# Reading a nanobody interface against a Brevundimonas DUF6894 protein

Our target was a DUF6894 domain-containing protein from Brevundimonas.

Target sequence: MATYDFILSGVDAEMSLEGAASTDAEAWREAILFLSEMLREKPVREGGAFSLQIIVRNEGREICRVGASAH

Starting nanobody, numbered sequentially rather than by an antibody scheme: EVQLVESGGGLVQPGGSLTLSCAASGSVNSNFYYAWYRQAPGKKRELVAGITPSDFTLYMDSVKGRFTISRDNAKNSVYLQMNSLRAEDTAVYYCAARDVDSDGDYYWGQGTLVTVSS

Predicted structure:
Amino acid sequence: MATYDFILSGVDAEMSLEGAASTDAEAWREAILFLSEMLREKPVREGGAFSLQIIVRNEGREICRVGASAH
Amino acid sequence: EVQLVESGGGLVQPGGSLTLSCAASGSVNSNFYYAWYRQAPGKKRELVAGITPSDFTLYMDSVKGRFTISRDNAKNSVYLQMNSLRAEDTAVYYCAARDVDSDGDYYWGQGTLVTVSS
């Protein structure tokens, strides 16, 4: 298991989350799941333009970015 | 058709510990995402910790190393172990849940109050 940082931005305040995963691919899949759950959370359903992003890092190294936006 | 009931809140001194519990009943299954949120007076509700169906856990920075989220699928229960509590952890804590395979909204509990006072 390795520790990953999940940096969530696009809500009221930028948040940094920490999670454990066995591989970079697992961390990527969990980031997609969290993105989908955050999109189901109230703010994005109220319409209008939005941008939500999760940056995944392992020991300071960026693994991926996942996000959704509307203009 | 899912009910969430939080318990375990109370008054504790700084540096103390509490364990919050969230009992889920109704149409629950192993595909639920669970999260703990908290809301202090005059502040917006904030995500504290989450746990996915695969037991992947996430924590906000200010609680990592102090709080632990866990799940017992046999009891349909989710826990938040809170250690090294600080005054800024004072809030009403809410359990939230959603079936990741559904189109439904989140289910929410009524909340349990945690007060950390020196």
């Amino acid at each position: 298991m390795a520790t990953y940082d999940f940096i969530l931005s696009g809500v009221d305040a930028e948040m940094s989350l920490e999670g454990a995963a066995s591989t970079d691919a697992e961390a990527w899949r969990e980031a997609i799941l969290f993105l989908s759950e955050m999109l189901r959370e109230k703010p994005v359903r109220e319409g209008g333009a939005f941008s939500l992003q999760i940056i995944v890092r392992n020991e300071g190294r960026e693994i991926c970015r996942v996000g959704a936006s509307a203009h | 058709e899912v009910q969430l009931v939080e318990s375990g809140g109370g008054l504790v001194q700084p540096g103390g510990s509490l364990t919050l519990s969230c009992a889920a009943s109704g149409s629950v299954n192993s595909n639920f995402y669970y999260a703990w949120y908290r809301q202090a007076p005059g502040k917006k509700r904030e995500l504290v910790a989450g746990i996915t169906p695969s037991d992947f856990t996430l924590y906000m920075d200010s609680v990592k190393g102090r709080f632990t989220i866990s799940r017992d699928n046999a009891k349909n229960s989710v826990y938040l172990q809170m250690n090294s509590l600080r005054a800024e952890d004072t809030a009403v804590y809410y359990c939230a849940a959603r079936d990741v395979d559904s189109d439904g909204d989140y289910y929410w509990g009524q909340g349990t109050l945690v007060t950390v006072s020196s």

Every structure and every effect on binding here was a computational call, and none was measured.

## CDR2 and the surface around target F6

We began with F56R, and for this variant we expected weaker binding than the parent's. The binder's F56 had rested against target F6, G19, A20, E30 and F34, whereas the arginine variant could not be placed reliably. A charged side chain probably suited that largely nonpolar patch poorly, so F56 stayed.

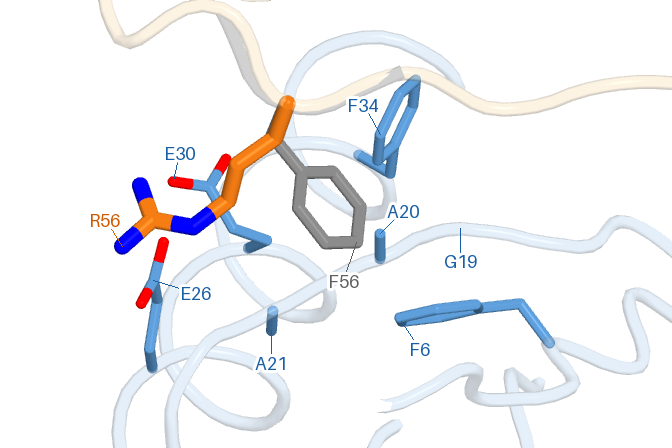
F56R laid onto the parent's pose near target F6, G19, A20, E30 and F34, with the old side chain gray, the new one orange and target residues blue. The close-ups each come from a single predicted structure, whose polar contacts are dashed; some don't hold up in repeat predictions, and the text doesn't count them.

## CDR3 and the target's arginines

Step two, D105F, was predicted to leave the binder sticking much as before. The aspartate had formed a salt bridge with target R45, and the phenylalanine found no lasting partner. Elsewhere, the binder's K64 traded packing against target E18 for a hydrogen bond to S16. The bridge seemed dispensable, but we kept the parent.

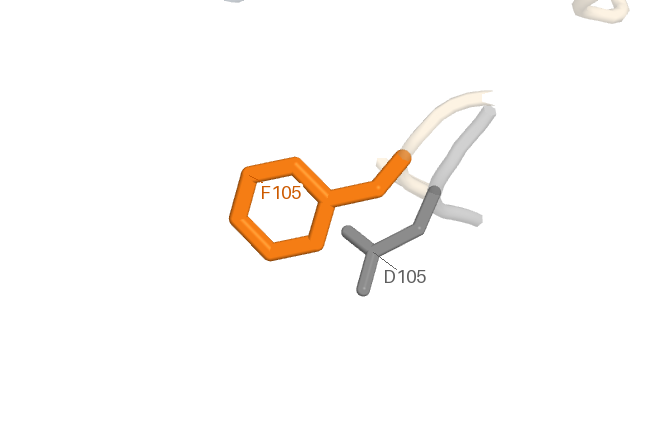
D105F, with the old binder laid onto the new pose and no target residue close enough to draw.

With the next swap, R98D, predicted engagement intensified. The arginine had bridged to target E37 while lying against the positive R40. Aspartate reversed the arrangement, bridging to R40 while lying against the negative E37, and the binder's W108 gained contact with target E41. Each residue thus met one opposite and one like charge, which suggested that R40 was the more rewarding partner. This variant became the parent.

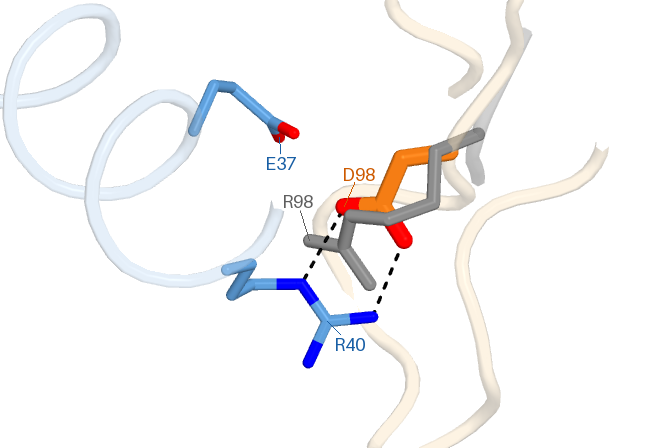
R98D with target E37 and R40.

## The three loops across the target's helix and strands

Had we adopted Y33H, in CDR1, the target would have been held far more weakly, according to the prediction. The parent's tyrosine lay against target E37 and M38, and histidine gave no trustworthy complex. Perhaps its smaller, more polar ring covered that stretch of helix poorly.

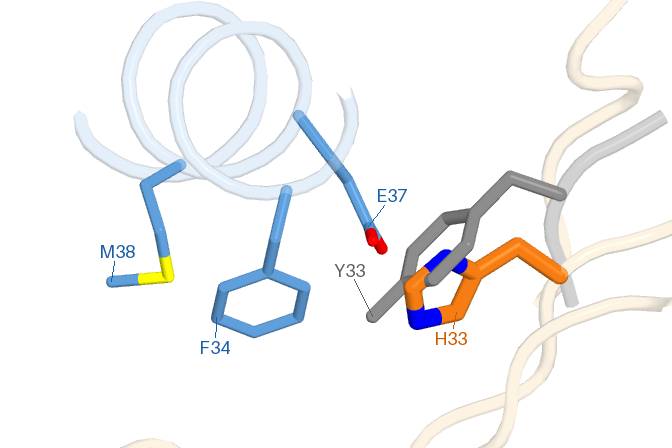
Y33H with target F34, E37 and M38.

Step five, T57Y/L58F/Y106Q, pushed computed binding sharply downward. In the parent's CDR2, T57 only grazed target E18, G19 and A20, while L58 nestled against F6, L17 and F34. In CDR3, Y106 hydrogen-bonded to target E37 and leaned on R40 and E41. With three swaps and no dependable structure, we could not apportion the blame.

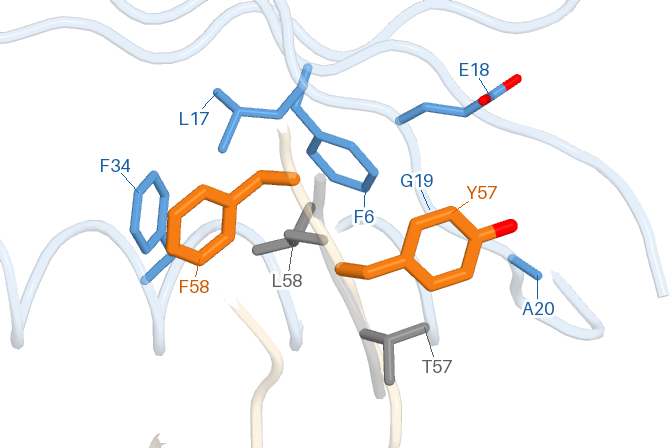
L58F and T57Y with target F6, L17, E18, G19, A20 and F34.

When D98T was introduced, modelled binding weakened greatly. The variant's position on the target was uncertain, but a neutral threonine could not have kept the aspartate's salt bridge to target R40. That pointed to a need for the negative charge, since merely being short was not enough.

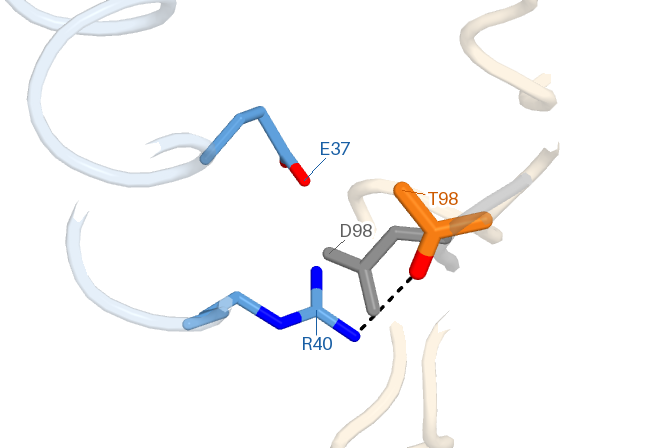
D98T with target E37 and R40.

For L58G/D98T/D103R, we expected far weaker binding than the parent's. This step removed the leucine that met target F6, L17 and F34, gave up the bridge to R40, and put a positive charge where the binder's D103 had brushed that same arginine. No convincing complex emerged. D98T had been very costly alone, so we learned little about the other swaps.

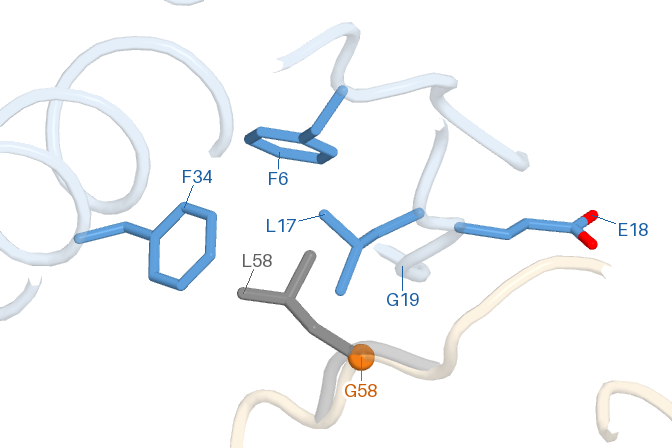
L58G laid onto the parent's pose, with target F6, L17, E18, G19 and F34.

Put simply, Y33V made the binder stick less tightly in the prediction. Valine probably lacked the tyrosine's reach toward target E37 and M38, although we had no firm structure to check. The penalty was milder than histidine's, hinting that both size and nonpolar character mattered here.

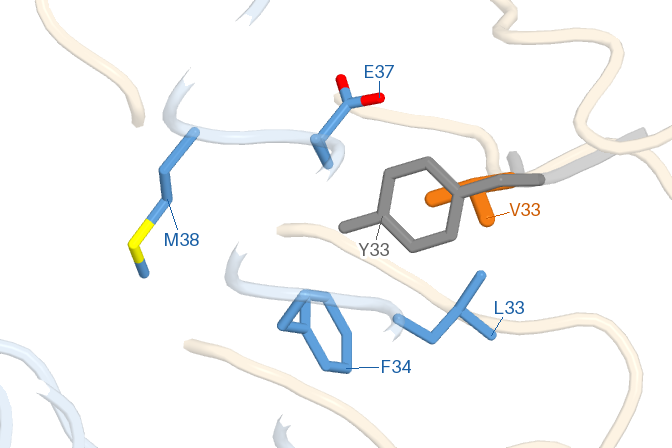
Y33V with target L33, F34, E37 and M38.

## Binder position 106 and the end of the helix

In step nine, Y106P, predicted engagement faded badly. The tyrosine had hydrogen-bonded to both the backbone and the side chain of target E37 while lying against R40 and E41. Proline had neither a donor nor an aromatic face to offer, and it may also have distorted the loop. Its own contacts remained unresolved.

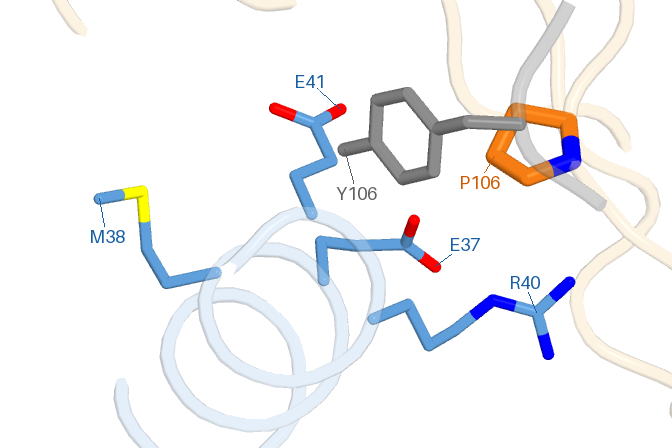
Y106P with target E37, M38, R40 and E41.

Had Y106D been adopted, we would have expected a much weaker hold on the target. You might have imagined the aspartate pairing with target R40, but no reliable arrangement appeared. Losing the ring and bringing a negative charge near target E37 and E41 were both plausible costs.

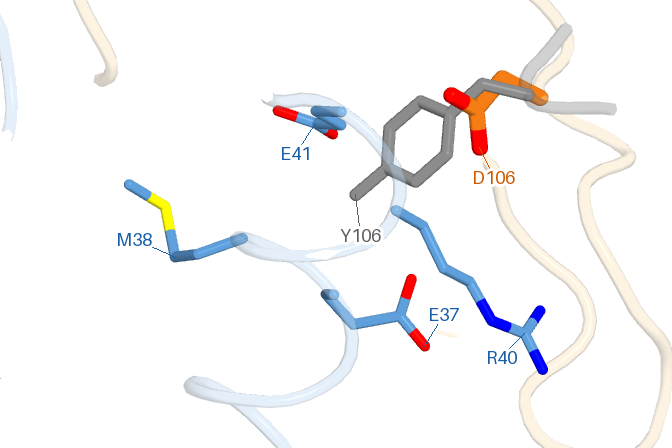
Y106D with target E37, M38, R40 and E41.

Y106H pushed predicted binding steeply downward. Histidine offered a ring and a hydrogen-bond donor, yet the complex was poorly defined. Perhaps it was too small to reach target E37 while covering R40 and E41 as tyrosine had. Our parent still carried only R98D.

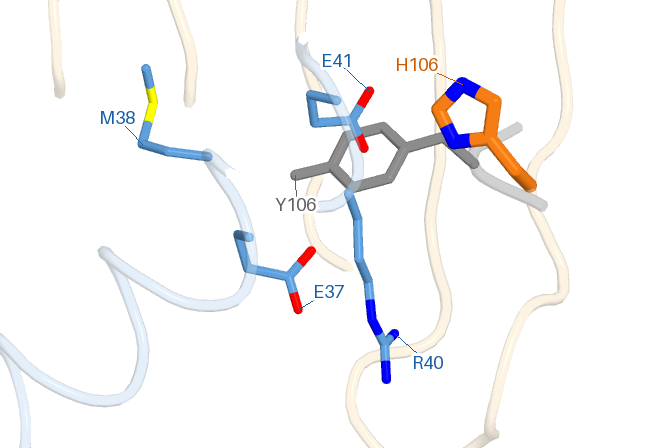
Y106H with target E37, M38, R40 and E41.

## CDR2 and CDR3 on either side of the interface

When T57P went into CDR2, computed binding improved. The threonine had only skimmed target E18, G19 and A20, and the proline skimmed E18 and G19. Meanwhile, the binder's T52 and W108 lost their packing against target L33 and E41, respectively. The contacts therefore did not explain the gain, though proline may have steadied the backbone between the binder's F56 and L58. We carried T57P/R98D forward as the parent.

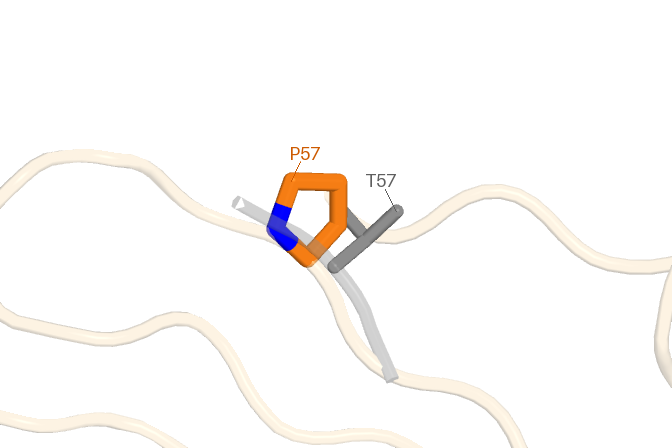
T57P, with no target residue near enough to be drawn.

For D98R/V100Q/S102Y, we expected binding far below the parent's. In that parent, D98 bridged to target R40, S102 hydrogen-bonded to it through the backbone, and V100 lightly touched target E37. The variant had no clear binding position. Restoring arginine at 98 undid an earlier gain, but the other swaps could have contributed too.

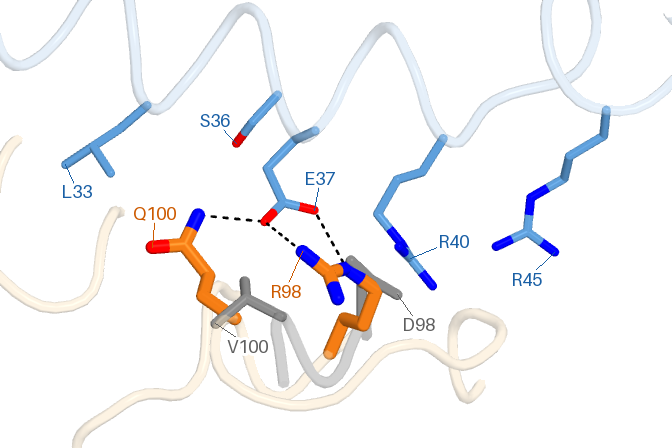
D98R and V100Q with target L33, S36, E37, R40 and R45.

Step fourteen, F56L, was predicted to make the binder stick far less tightly. Leucine still met target F6, G19, A20 and E30, losing only A21, but the effects spread. The binder's Y59 lost its backbone hydrogen bond with target E18, and its Y33 and L47 lost contact with target M38 and L17, respectively. The flat phenyl ring may have seated the whole nanobody in a way that a branched hydrophobic side chain could not.

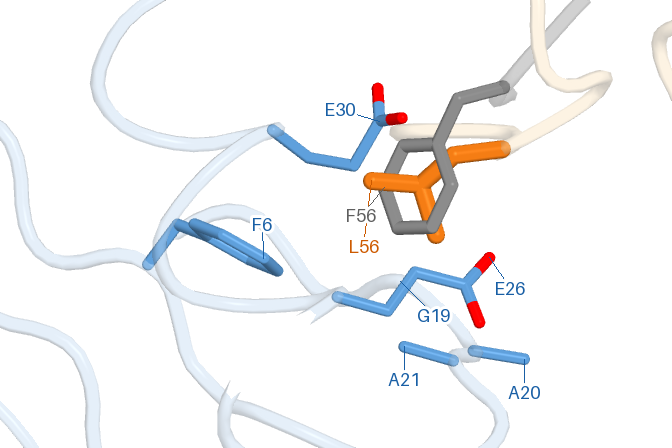
F56L with target F6, G19, A20, A21, E26 and E30.

With F56M/S102I/D103S, modelled engagement fell away sharply. A flexible chain replaced the ring beside target F6, while the other swaps altered the part of CDR3 next to target R40. We had no credible structure to inspect. The result fitted a preference for phenylalanine at 56 without isolating it.

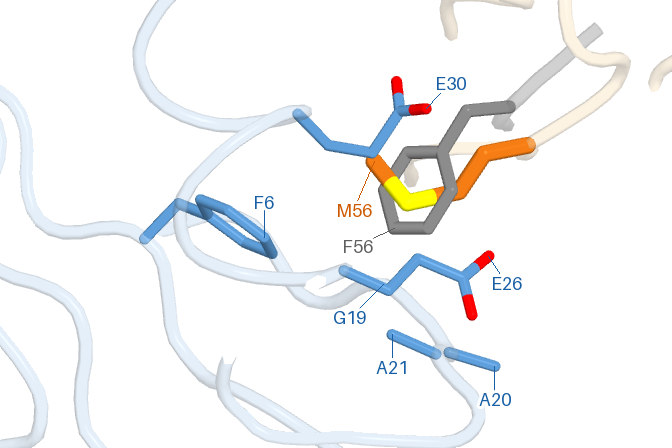
F56M with target F6, G19, A20, A21, E26 and E30.

Had we taken T52P/Y59R/D98Q, the predicted hold would have been far weaker. The parent's T52 hydrogen-bonded to target E30, its Y59 paired backbones with target E18, and its D98 bridged to target R40. Proline removed a hydroxyl and glutamine a charge, but the variant's placement was too uncertain to show which contacts suffered.

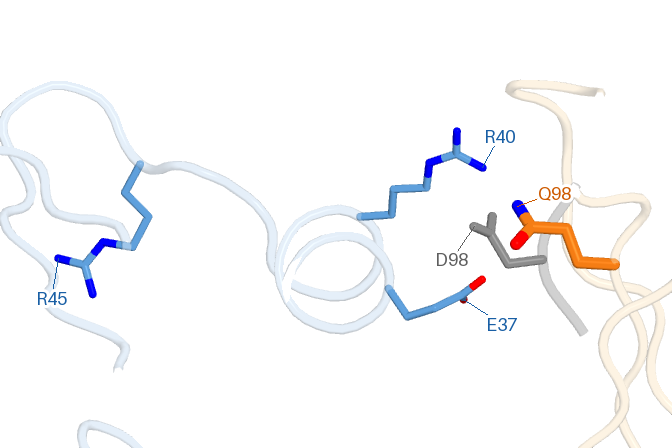
D98Q with target E37, R40 and R45.

T52S/D105F/Y106W pushed computed binding strongly upward, and we kept all three swaps. Serine preserved the hydrogen bond to target E30, while phenylalanine gave up the bridge to target R45 without finding a stable replacement. Tryptophan lost the tyrosine's bond to the side chain of target E37, kept the one to its backbone, and spread across E37, M38, R40 and E41. Elsewhere, the binder's Y33 and V100 gained contact with target L33, while Y33 left target M38 and the binder's S54 lost its bond to target E30.

The broader ring was a tempting explanation, especially as D105F alone had changed little in an earlier parent. Still, neither Y106W nor T52S was tried alone, so the credit belonged to the combination.

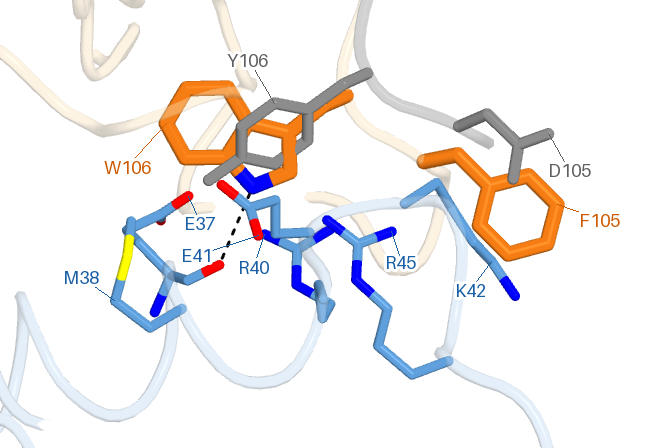
Y106W and D105F with target E37, M38, R40, E41, K42 and R45.

## The whole interface

The best design carried T52S/T57P/R98D/D105F/Y106W. It was predicted to bind far better than the start, with moderate confidence in its modelled interface.

Its sequence: EVQLVESGGGLVQPGGSLTLSCAASGSVNSNFYYAWYRQAPGKKRELVAGISPSDFPLYMDSVKGRFTISRDNAKNSVYLQMNSLRAEDTAVYYCAADDVDSDGFWYWGQGTLVTVSS

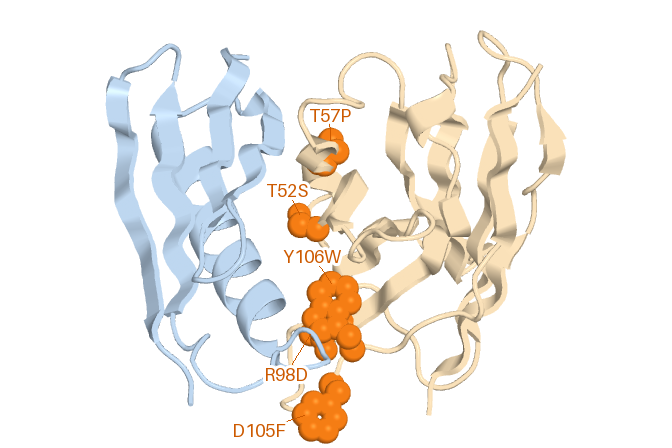
The whole final complex, with the target pale blue, the binder pale orange and the side chains that differ from the start as orange spheres.

So what did this target want? In the binder's CDR2, the predictions favored phenylalanine at 56, against target F6 and the G19 to A21 strand, followed by proline at 57. The best design also kept a small hydroxyl side chain at 52 for target E30, leucine at 58 for the hydrophobic patch, and backbone pairing from 59 and 61 to target E18 and S16, though none of these was tested alone.

Along the target's helix, the predictions favored tyrosine at binder position 33, aspartate at 98 to meet target R40, and a large aromatic at 106 able to donate a hydrogen bond to the backbone of target E37. The salt bridge from binder position 105 appeared optional. What they disfavored was giving up the negative charge at 98, or trading the rings at 33, 56 and 106 for smaller or charged side chains.